User: What is the target, and where does the binder sit?

Advisor: The target is protein p60 from Actinomycetota, possibly just one domain of it. A nanobody is modelled against a site made of helices and neighbouring loops. Every structure here is computed, and effects on binding are predictions from those models, not measurements.

User: Here are the sequences, each numbered sequentially, without an antibody numbering scheme.

Target: MSRSSTRHAVSTKSSSNRSYSSSKPAAGGVLGIAASLSGIYYVYGGSTPAGFDCSGFTSYVFRQVGISLPRTAAGQQAAATRVSSPQPGDLVFFGYPAYHVGIYAGNGMMYDSPTTGKTTGLHKIWSSNVTYGRP

Starting nanobody, the first baseline: EVQLVESGGGLVQAGGSLRLFCAASGFTVSNHIMAWLRQAPGKRREWVALIFKNGITDYADSVKDRFTISRDNAKNTVSLQMNSLKPEDTAIYFCARYGSGHGPLWGQGTQVTVSS

Predicted complex (target, then binder):
Amino acid sequence: MSRSSTRHAVSTKSSSNRSYSSSKPAAGGVLGIAASLSGIYYVYGGSTPAGFDCSGFTSYVFRQVGISLPRTAAGQQAAATRVSSPQPGDLVFFGYPAYHVGIYAGNGMMYDSPTTGKTTGLHKIWSSNVTYGRP
Amino acid sequence: EVQLVESGGGLVQAGGSLRLFCAASGFTVSNHIMAWLRQAPGKRREWVALIFKNGITDYADSVKDRFTISRDNAKNTVSLQMNSLKPEDTAIYFCARYGSGHGPLWGQGTQVTVSS
Repeated sequence: MSRSSTRHAVSTKSSSNRSYSSSKPAAGGVLGIAASLSGIYYVYGGSTPAGFDCSGFTSYVFRQVGISLPRTAAGQQAAATRVSSPQPGDLVFFGYPAYHVGIYAGNGMMYDSPTTGKTTGLHKIWSSNVTYGRP
Repeated sequence: EVQLVESGGGLVQAGGSLRLFCAASGFTVSNHIMAWLRQAPGKRREWVALIFKNGITDYADSVKDRFTISRDNAKNTVSLQMNSLKPEDTAIYFCARYGSGHGPLWGQGTQVTVSS
């Protein structure tokens, strides 16, 4: 899969316009939001702070910085620009088509909503069968 | 000791307003994401409103434009102003602190009952 990226950066929080928040969010912005949303239980189909599934979590986090992601992990994989050298803030996808997604945090770690009975947080990337994408 | 105590609930007629308060002790509310959630009888707990550390807010679609979350850093409280209340807003309302690895910290909740 290849996807040409013409986006030069993740978007802004500004809904009004110019001088408020129209800058590319730093990777720390997405990671900071993800970290602060730690400890929320996994809920199948969840996309709010009451509970998230894997792609609901990534969708919610990126929306806070003005980036709309597809609802499913596979959709997010298809829409992202594939990268071979991930940076913190990139998406990490498990499988093809992806059945799980997280936000790469560096050093083999990600923020994700893992599975029923577990909570959002900083977790190990537990599989070598992963790809990375930049939304 | 870390605690959240909700207050301000009660019985109100549809179309009315109510303000809930959440008093925090043992931590500073502005250092965390703070939220309101609610649970109606026989239903799962649902998210209502959230305020980020930087003061940006977010709302469930069902309460958008009717409810306002705010915080008072001097009093270390979070509040929820609820306007144009509807019977479907009847629930126990919980204040929550996010950002730990053990799930959110919850208060005991305060009952809001909206009569038609």

What happens with nanobody edits Asn54 to Asp, Tyr98 to Pro and Gly103 to Leu?

Advisor: Asn54, in CDR2, has no steady contact. In CDR3, Tyr98 rests against target Ile40 and Pro49 and hydrogen-bonds to Pro49's backbone, while Gly103 makes a backbone hydrogen bond with target Gly39. The mutant ranks far worse, with no reliable pose. Losing the aromatic ring or constraining the loop could be responsible.

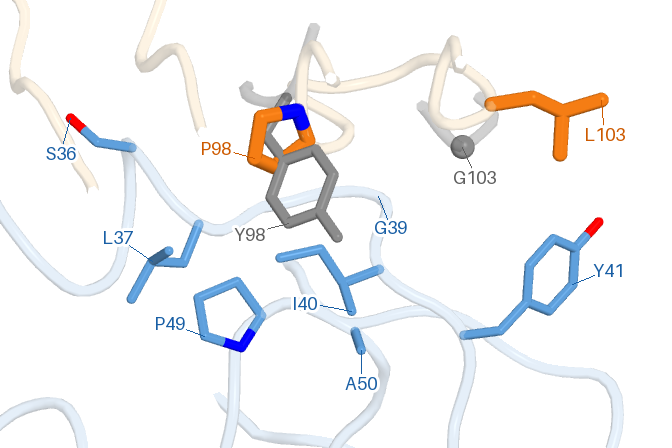
Tyr98 to Pro and Gly103 to Leu near target Gly39, Ile40 and Pro49, with old side chains gray, new ones orange and target residues blue. The close-ups each come from a single predicted structure, whose polar contacts are dashed; the description keeps to bonds found in a majority of the models.

User: And Asn54 to Ile with Tyr98 to Phe?

Advisor: Again, only Tyr98 holds the target. This pair ranks worse, and its placement is uncertain. Phe lacks the hydrogen-bonding hydroxyl, but Ile54 could also be the cause.

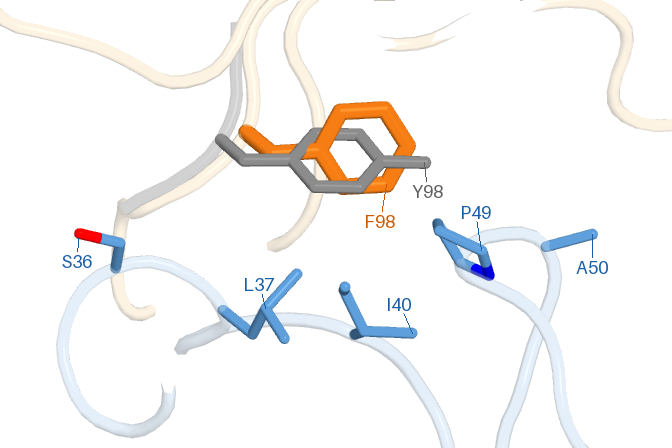
Tyr98 to Phe near target Ile40 and Pro49.

User: What about Tyr98 to Asn and Gly99 to Pro?

Advisor: Next to Tyr98's contact with target Pro49, Gly99 bonds backbone to backbone with target Ser38. The result ranks far worse, without a dependable pose. Asn lacks the ring and proline has no amide hydrogen to donate, so either may hurt.

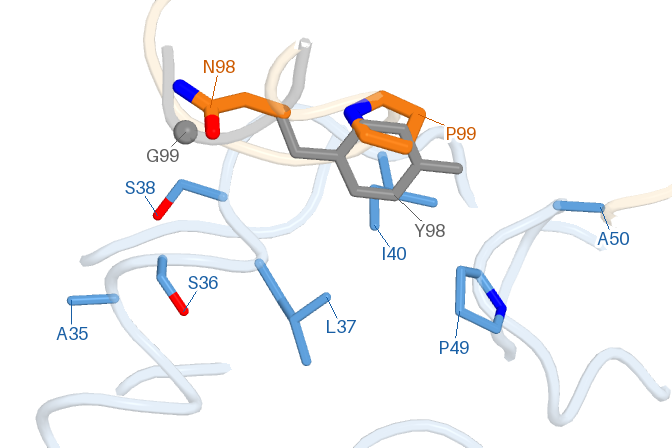
Tyr98 to Asn and Gly99 to Pro, overlaid on the baseline pose near target Ser38, Ile40 and Pro49.

User: Leu50 to Phe and Pro104 to Gly?

Advisor: Leu50, in CDR2, leans on target Pro49, and Pro104, in CDR3, grazes target Gly39. Together the edits rank far worse and leave the pose unresolved. Phe may fit poorly, or Gly may loosen the loop.

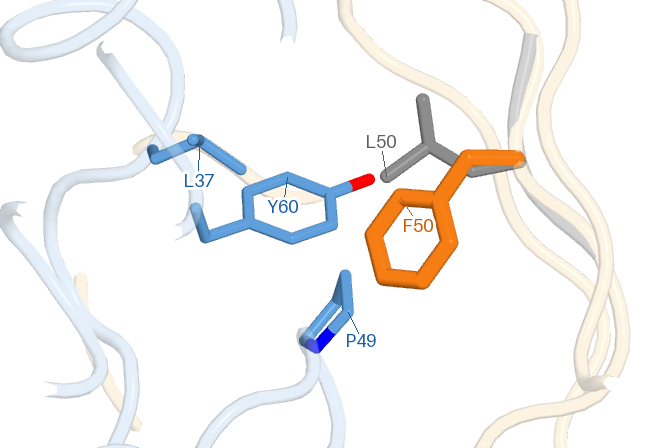
Leu50 to Phe, overlaid on the baseline pose near target Leu37, Pro49 and Tyr60.

User: How do Leu50 to Arg, Asp58 to His and Gly103 to Gln fare?

Advisor: The old residues meet target Pro49, Tyr60 and Gly39 respectively, with CDR2's Asp58 making a hydrogen bond. This mutant ranks far worse. No trustworthy pose emerges, perhaps because several contacts are disturbed at once.

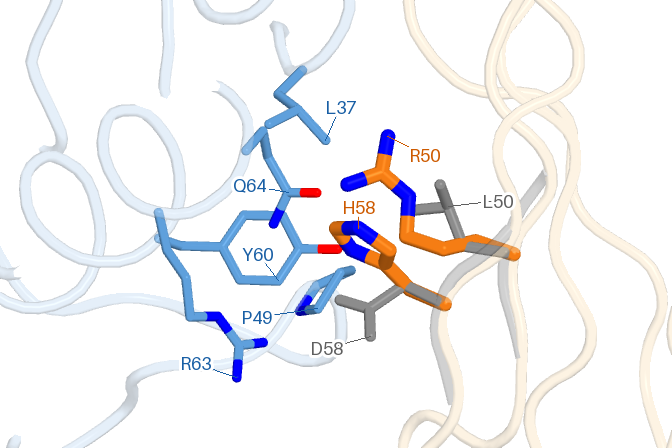
Leu50 to Arg and Asp58 to His, overlaid on the baseline pose near target Pro49, Tyr60 and Arg63.

User: Ile33 to Ala with Ser100 to Asn?

Advisor: The nanobody's Ile33, in CDR1, sits against target Ser36 and Leu37, while Ser100 brushes target Ser38. The mutant ranks far better and becomes the baseline. Ala33 and Asn100 only skim Ser36 and Ser38, but the pose shifts and nanobody Asp58 now nestles against target Tyr60. Less bulk at 33 may allow better seating, though neither edit is tested alone.

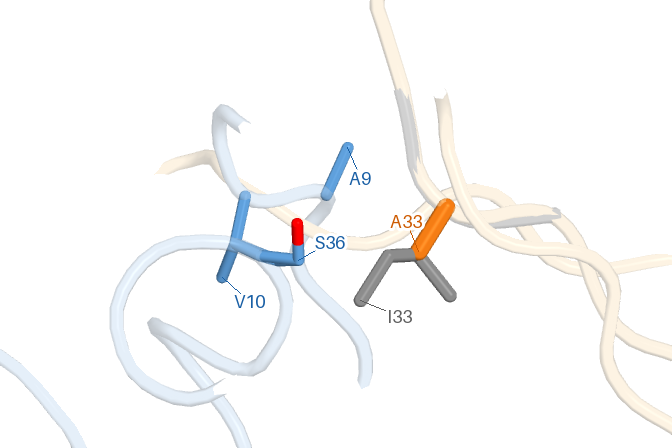
Ile33 to Ala near target Ala9, Val10 and Ser36, with the old binder overlaid on the new pose.

User: Gly99 to Asp and His102 to Tyr?

Advisor: Gly99 has its backbone bond to target Ser38, and His102 has no steady partner. These rank worse than the baseline. The pose moves, Asp99 keeps the bond and Tyr102 grazes target Gly39, so the contacts don't explain the drop.

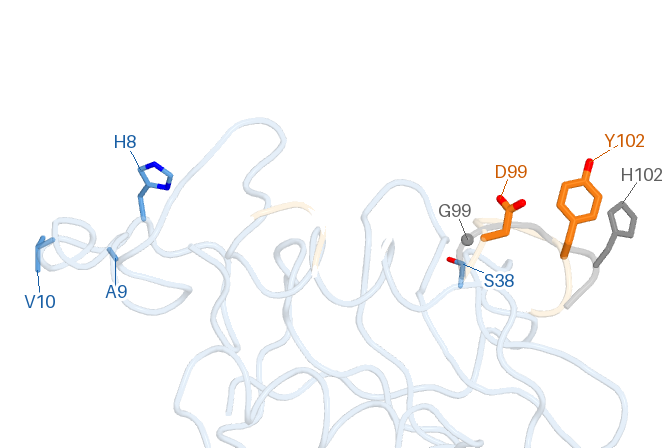
Gly99 to Asp and His102 to Tyr near target His8, Val10 and Ser38.

User: What if Gly99 to Asp comes with Arg97 to His?

Advisor: Unlike Gly99, Arg97 has no lasting target contact. That combination ranks far worse. In a shifted pose, His97 still has no partner and Asp99 loses the bond to target Ser38. Both Asp99 mutants fall, suggesting this position suits glycine.

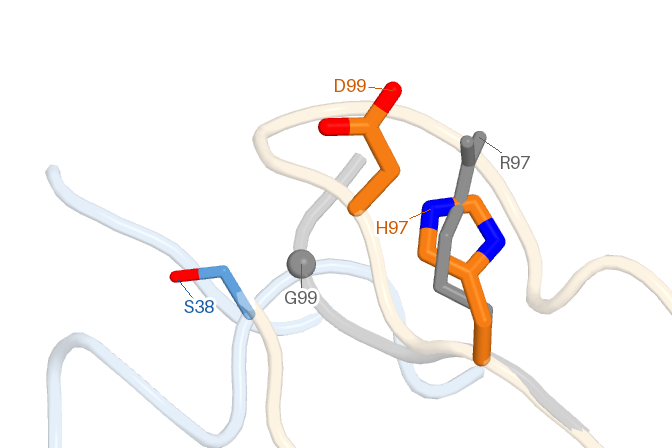
Gly99 to Asp and Arg97 to His with target Ser38, the old binder overlaid on the new pose.

User: Asn31 to Ser and Asn100 to Thr?

Advisor: Asn31, in CDR1, has no steady contact, and Asn100 skims target Ser38. The mutant ranks better, so both edits carry forward. Ser31 stays free, but as the pose shifts, Thr100 forms a backbone bond with target Gly39 and nanobody Pro104 settles against target Tyr41. A better-seated CDR3 is the likely reason.

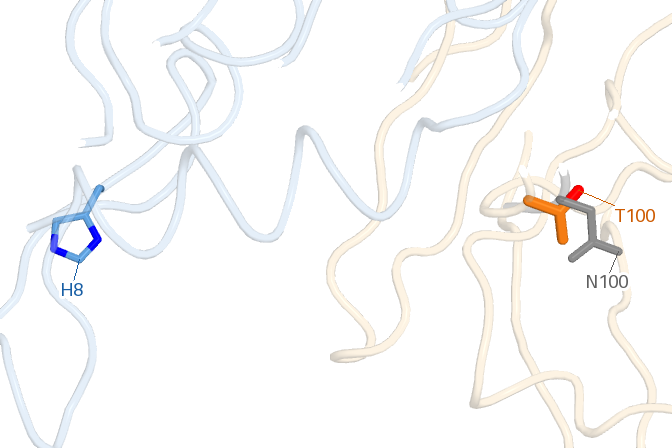
Asn100 to Thr near target His8.

User: How about Phe52 to Thr with Gly103 to Glu?

Advisor: Phe52, in CDR2, covers the target's Ile33, Leu37 and Gln64, while Gly103 lightly meets target Gly39, Tyr41 and Thr119. This one ranks far worse. The pose shifts, Thr52 loses its hold, Glu103 merely brushes Gly39 and Tyr41, and nanobody Pro104 leaves Tyr41. Threonine is probably too small for that largely hydrophobic patch.

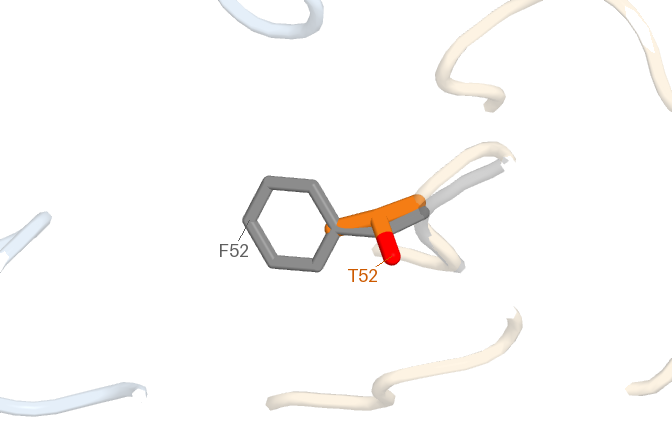
Phe52 to Thr, with the old binder overlaid on the new pose and no target residue close enough to draw.

User: Ile56 to Leu and Pro104 to Ala?

Advisor: Ile56, in CDR2, has no regular partner, and Pro104 lies against target Tyr41. Ranking better, this mutant is the new baseline. Leu56 just reaches target Gln64, and Ala104 makes a backbone bond with target Gly39, plausibly using the amide hydrogen that proline lacks.

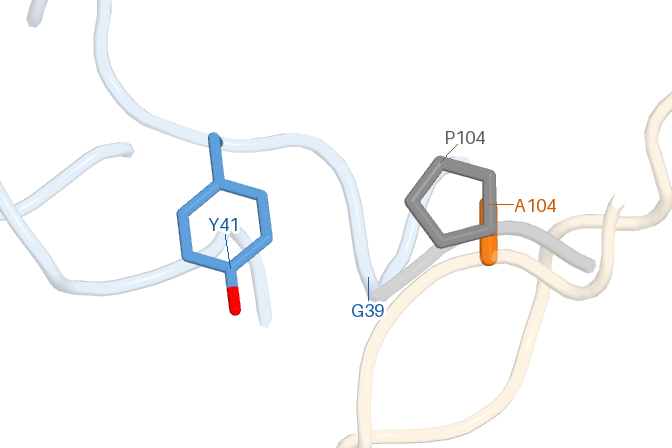
Pro104 to Ala near target Gly39 and Tyr41.

User: Tyr98 to Phe with Gly103 to Asp?

Advisor: Tyr98 contacts target Leu37, Ile40 and Pro49 and bonds to Pro49's backbone, while Gly103 grazes target Gly39 and Thr119. The mutant ranks about the same, so the baseline stays. Phe98 keeps the packing without the bond. Asp103 presses against and hydrogen-bonds to target Tyr41, and nanobody Thr100 and Gly101 gain backbone bonds to target Ser38. These gains may offset the missing hydroxyl.

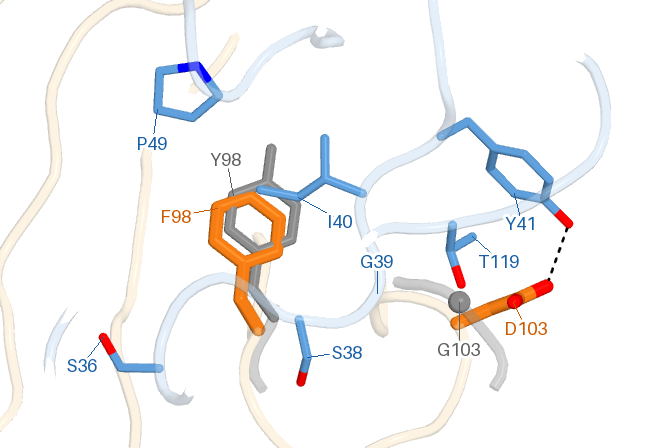
Tyr98 to Phe and Gly103 to Asp near target Ile40, Tyr41 and Pro49.

User: Leu50 to Phe, Phe52 to Leu and Tyr98 to Ser?

Advisor: Between them, the old residues cover the target's Ile33, Leu37, Ile40, Pro49 and Gln64. The trio ranks far worse and cannot be placed reliably, probably because so much hydrophobic packing changes.

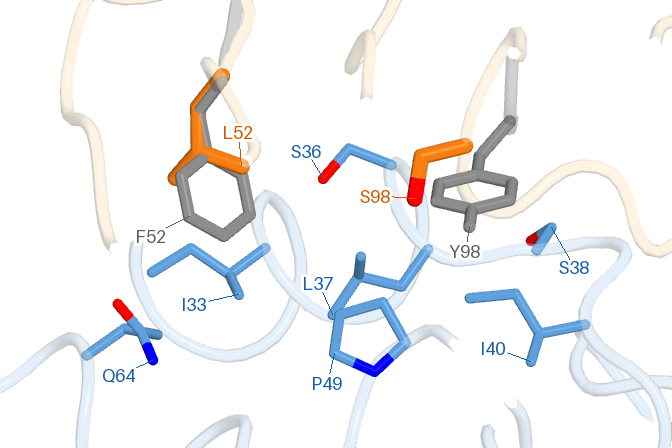
Phe52 to Leu and Tyr98 to Ser, overlaid on the baseline pose near target Ile33, Leu37 and Pro49.

User: Asp58 to Phe and Tyr98 to Lys?

Advisor: Asp58 hydrogen-bonds to target Tyr60 and Gln64, and Tyr98 sits by target Ile40 and Pro49. These edits rank far worse, with the pose in doubt. Phe cannot make those bonds, and Lys brings charge to a nonpolar patch; either could matter.

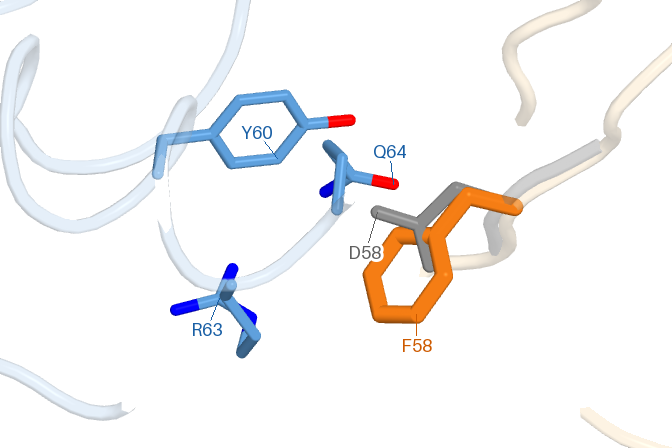
Asp58 to Phe, overlaid on the baseline pose near target Tyr60, Arg63 and Gln64.

User: What about Ala33 to Ile and Ala104 to Pro?

Advisor: Ala33 rests on target Ser36, and Ala104 bonds to target Gly39's backbone. Restoring both starting residues ranks far worse. Nanobody Ile33 touches target Ser36 and Leu37, but Pro104 has no steady contact. The lost bond, the added bulk or both may be responsible.

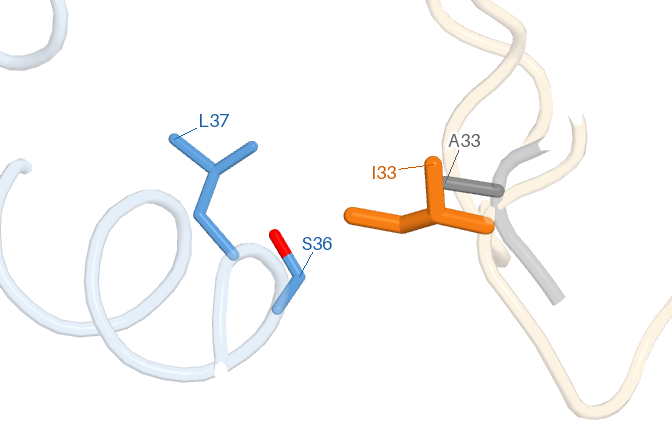
Ala33 to Ile near target Ser36 and Leu37.

User: Leu50 to Asp and Gly103 to Ser?

Advisor: Leu50 leans on target Pro49, and Gly103 skims target Gly39 and Thr119. The mutant ranks far worse and has no credible pose. A carboxylate probably suits Pro49's nonpolar ring poorly.

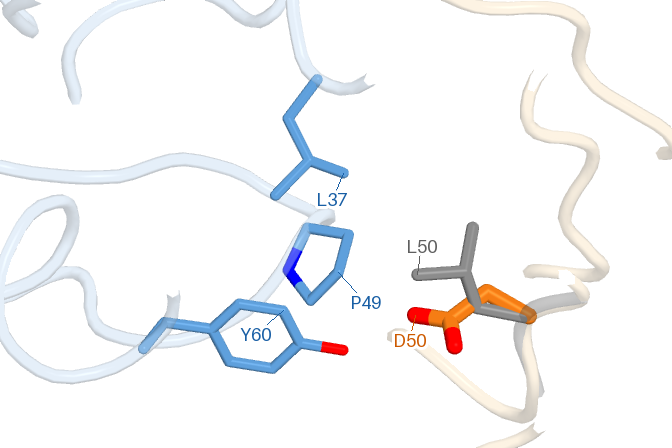
Leu50 to Asp, overlaid on the baseline pose near target Leu37, Pro49 and Tyr60.

User: Asp58 to Glu with Gly103 to Ala?

Advisor: Asp58 bonds to target Tyr60 and Gln64, while Gly103 brushes target Gly39 and Thr119. The pair ranks far worse. Yet Glu58 forms a salt bridge with target Arg63 and lies against Gln64, and Ala103 meets target Tyr41. Nanobody Leu50 also reaches target Leu37, and Thr100 and Gly101 bond to target Ser38. Losing Asp58's hydrogen bonds may outweigh all this, though the contacts leave it unclear.

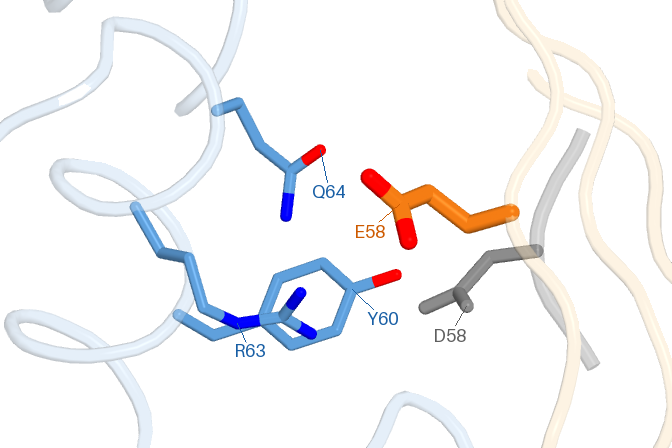
Asp58 to Glu near target Tyr60, Arg63 and Gln64.

User: Lys53 to Gly, Asn54 to Ser and Gly101 to Ala?

Advisor: Lys53, in CDR2, grazes target Ser36, Asn54 has no steady partner, and Gly101 brushes target Thr119. This mutant ranks better and replaces the baseline. Gly53 and Ser54 make no lasting contact, while Ala101 gains a backbone hydrogen bond to Thr119. That bond may help, though the credit is shared.

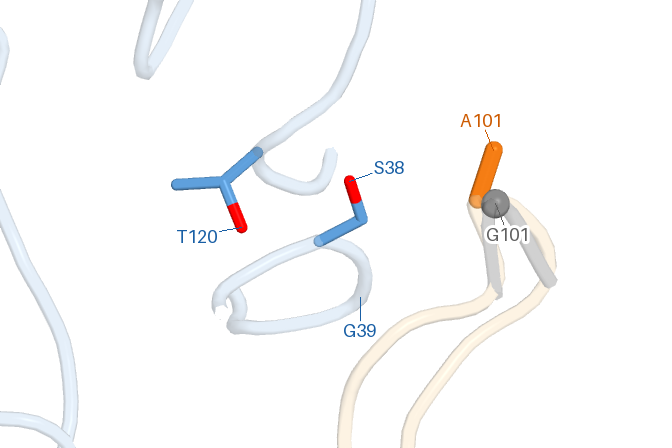
Gly101 to Ala near target Ser38, Gly39 and Thr120.

User: Which design is best overall?

Advisor: That last mutant ranks far better than the start, with a confidently predicted interface. It carries Ser31, Ala33, Gly53, Ser54, Leu56, Thr100, Ala101 and Ala104.

Final nanobody: EVQLVESGGGLVQAGGSLRLFCAASGFTVSSHAMAWLRQAPGKRREWVALIFGSGLTDYADSVKDRFTISRDNAKNTVSLQMNSLKPEDTAIYFCARYGTAHGALWGQGTQVTVSS

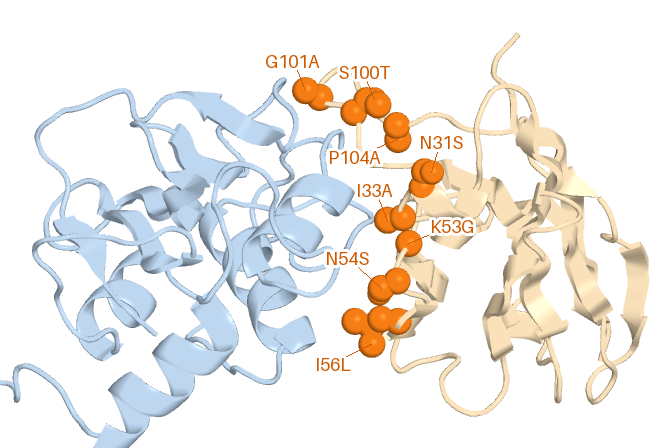
The final complex, with the target pale blue, the binder pale orange and side chains that differ from the start as orange spheres.

User: So what does this target want from a binder?

Advisor: The predictions favor hydrophobic cover: nanobody Phe52 over target Ile33, Leu37 and Gln64, Tyr98 over target Leu37, Ile40 and Pro49, and Leu50 against Pro49. The nanobody's framework Leu37 and Trp47, never edited, cover the target's Thr48 to Ala50 stretch. At binder position 58 they favor a short acid, Asp, which in the final model bonds to target Tyr60 and Gln64 and forms a salt bridge with Arg63.

They also favor Ala at binder position 33 and small CDR3 residues whose backbones can hydrogen-bond: Gly99 to target Ser36 and Ser38, Thr100 and Ala104 to Gly39, and Ala101 to Thr119. Though the edits always come in combination, the predictions argue against losing the rings at binder positions 52 and 98, charge or extra bulk at 50, replacing Asp58 or Gly99, and proline at 104.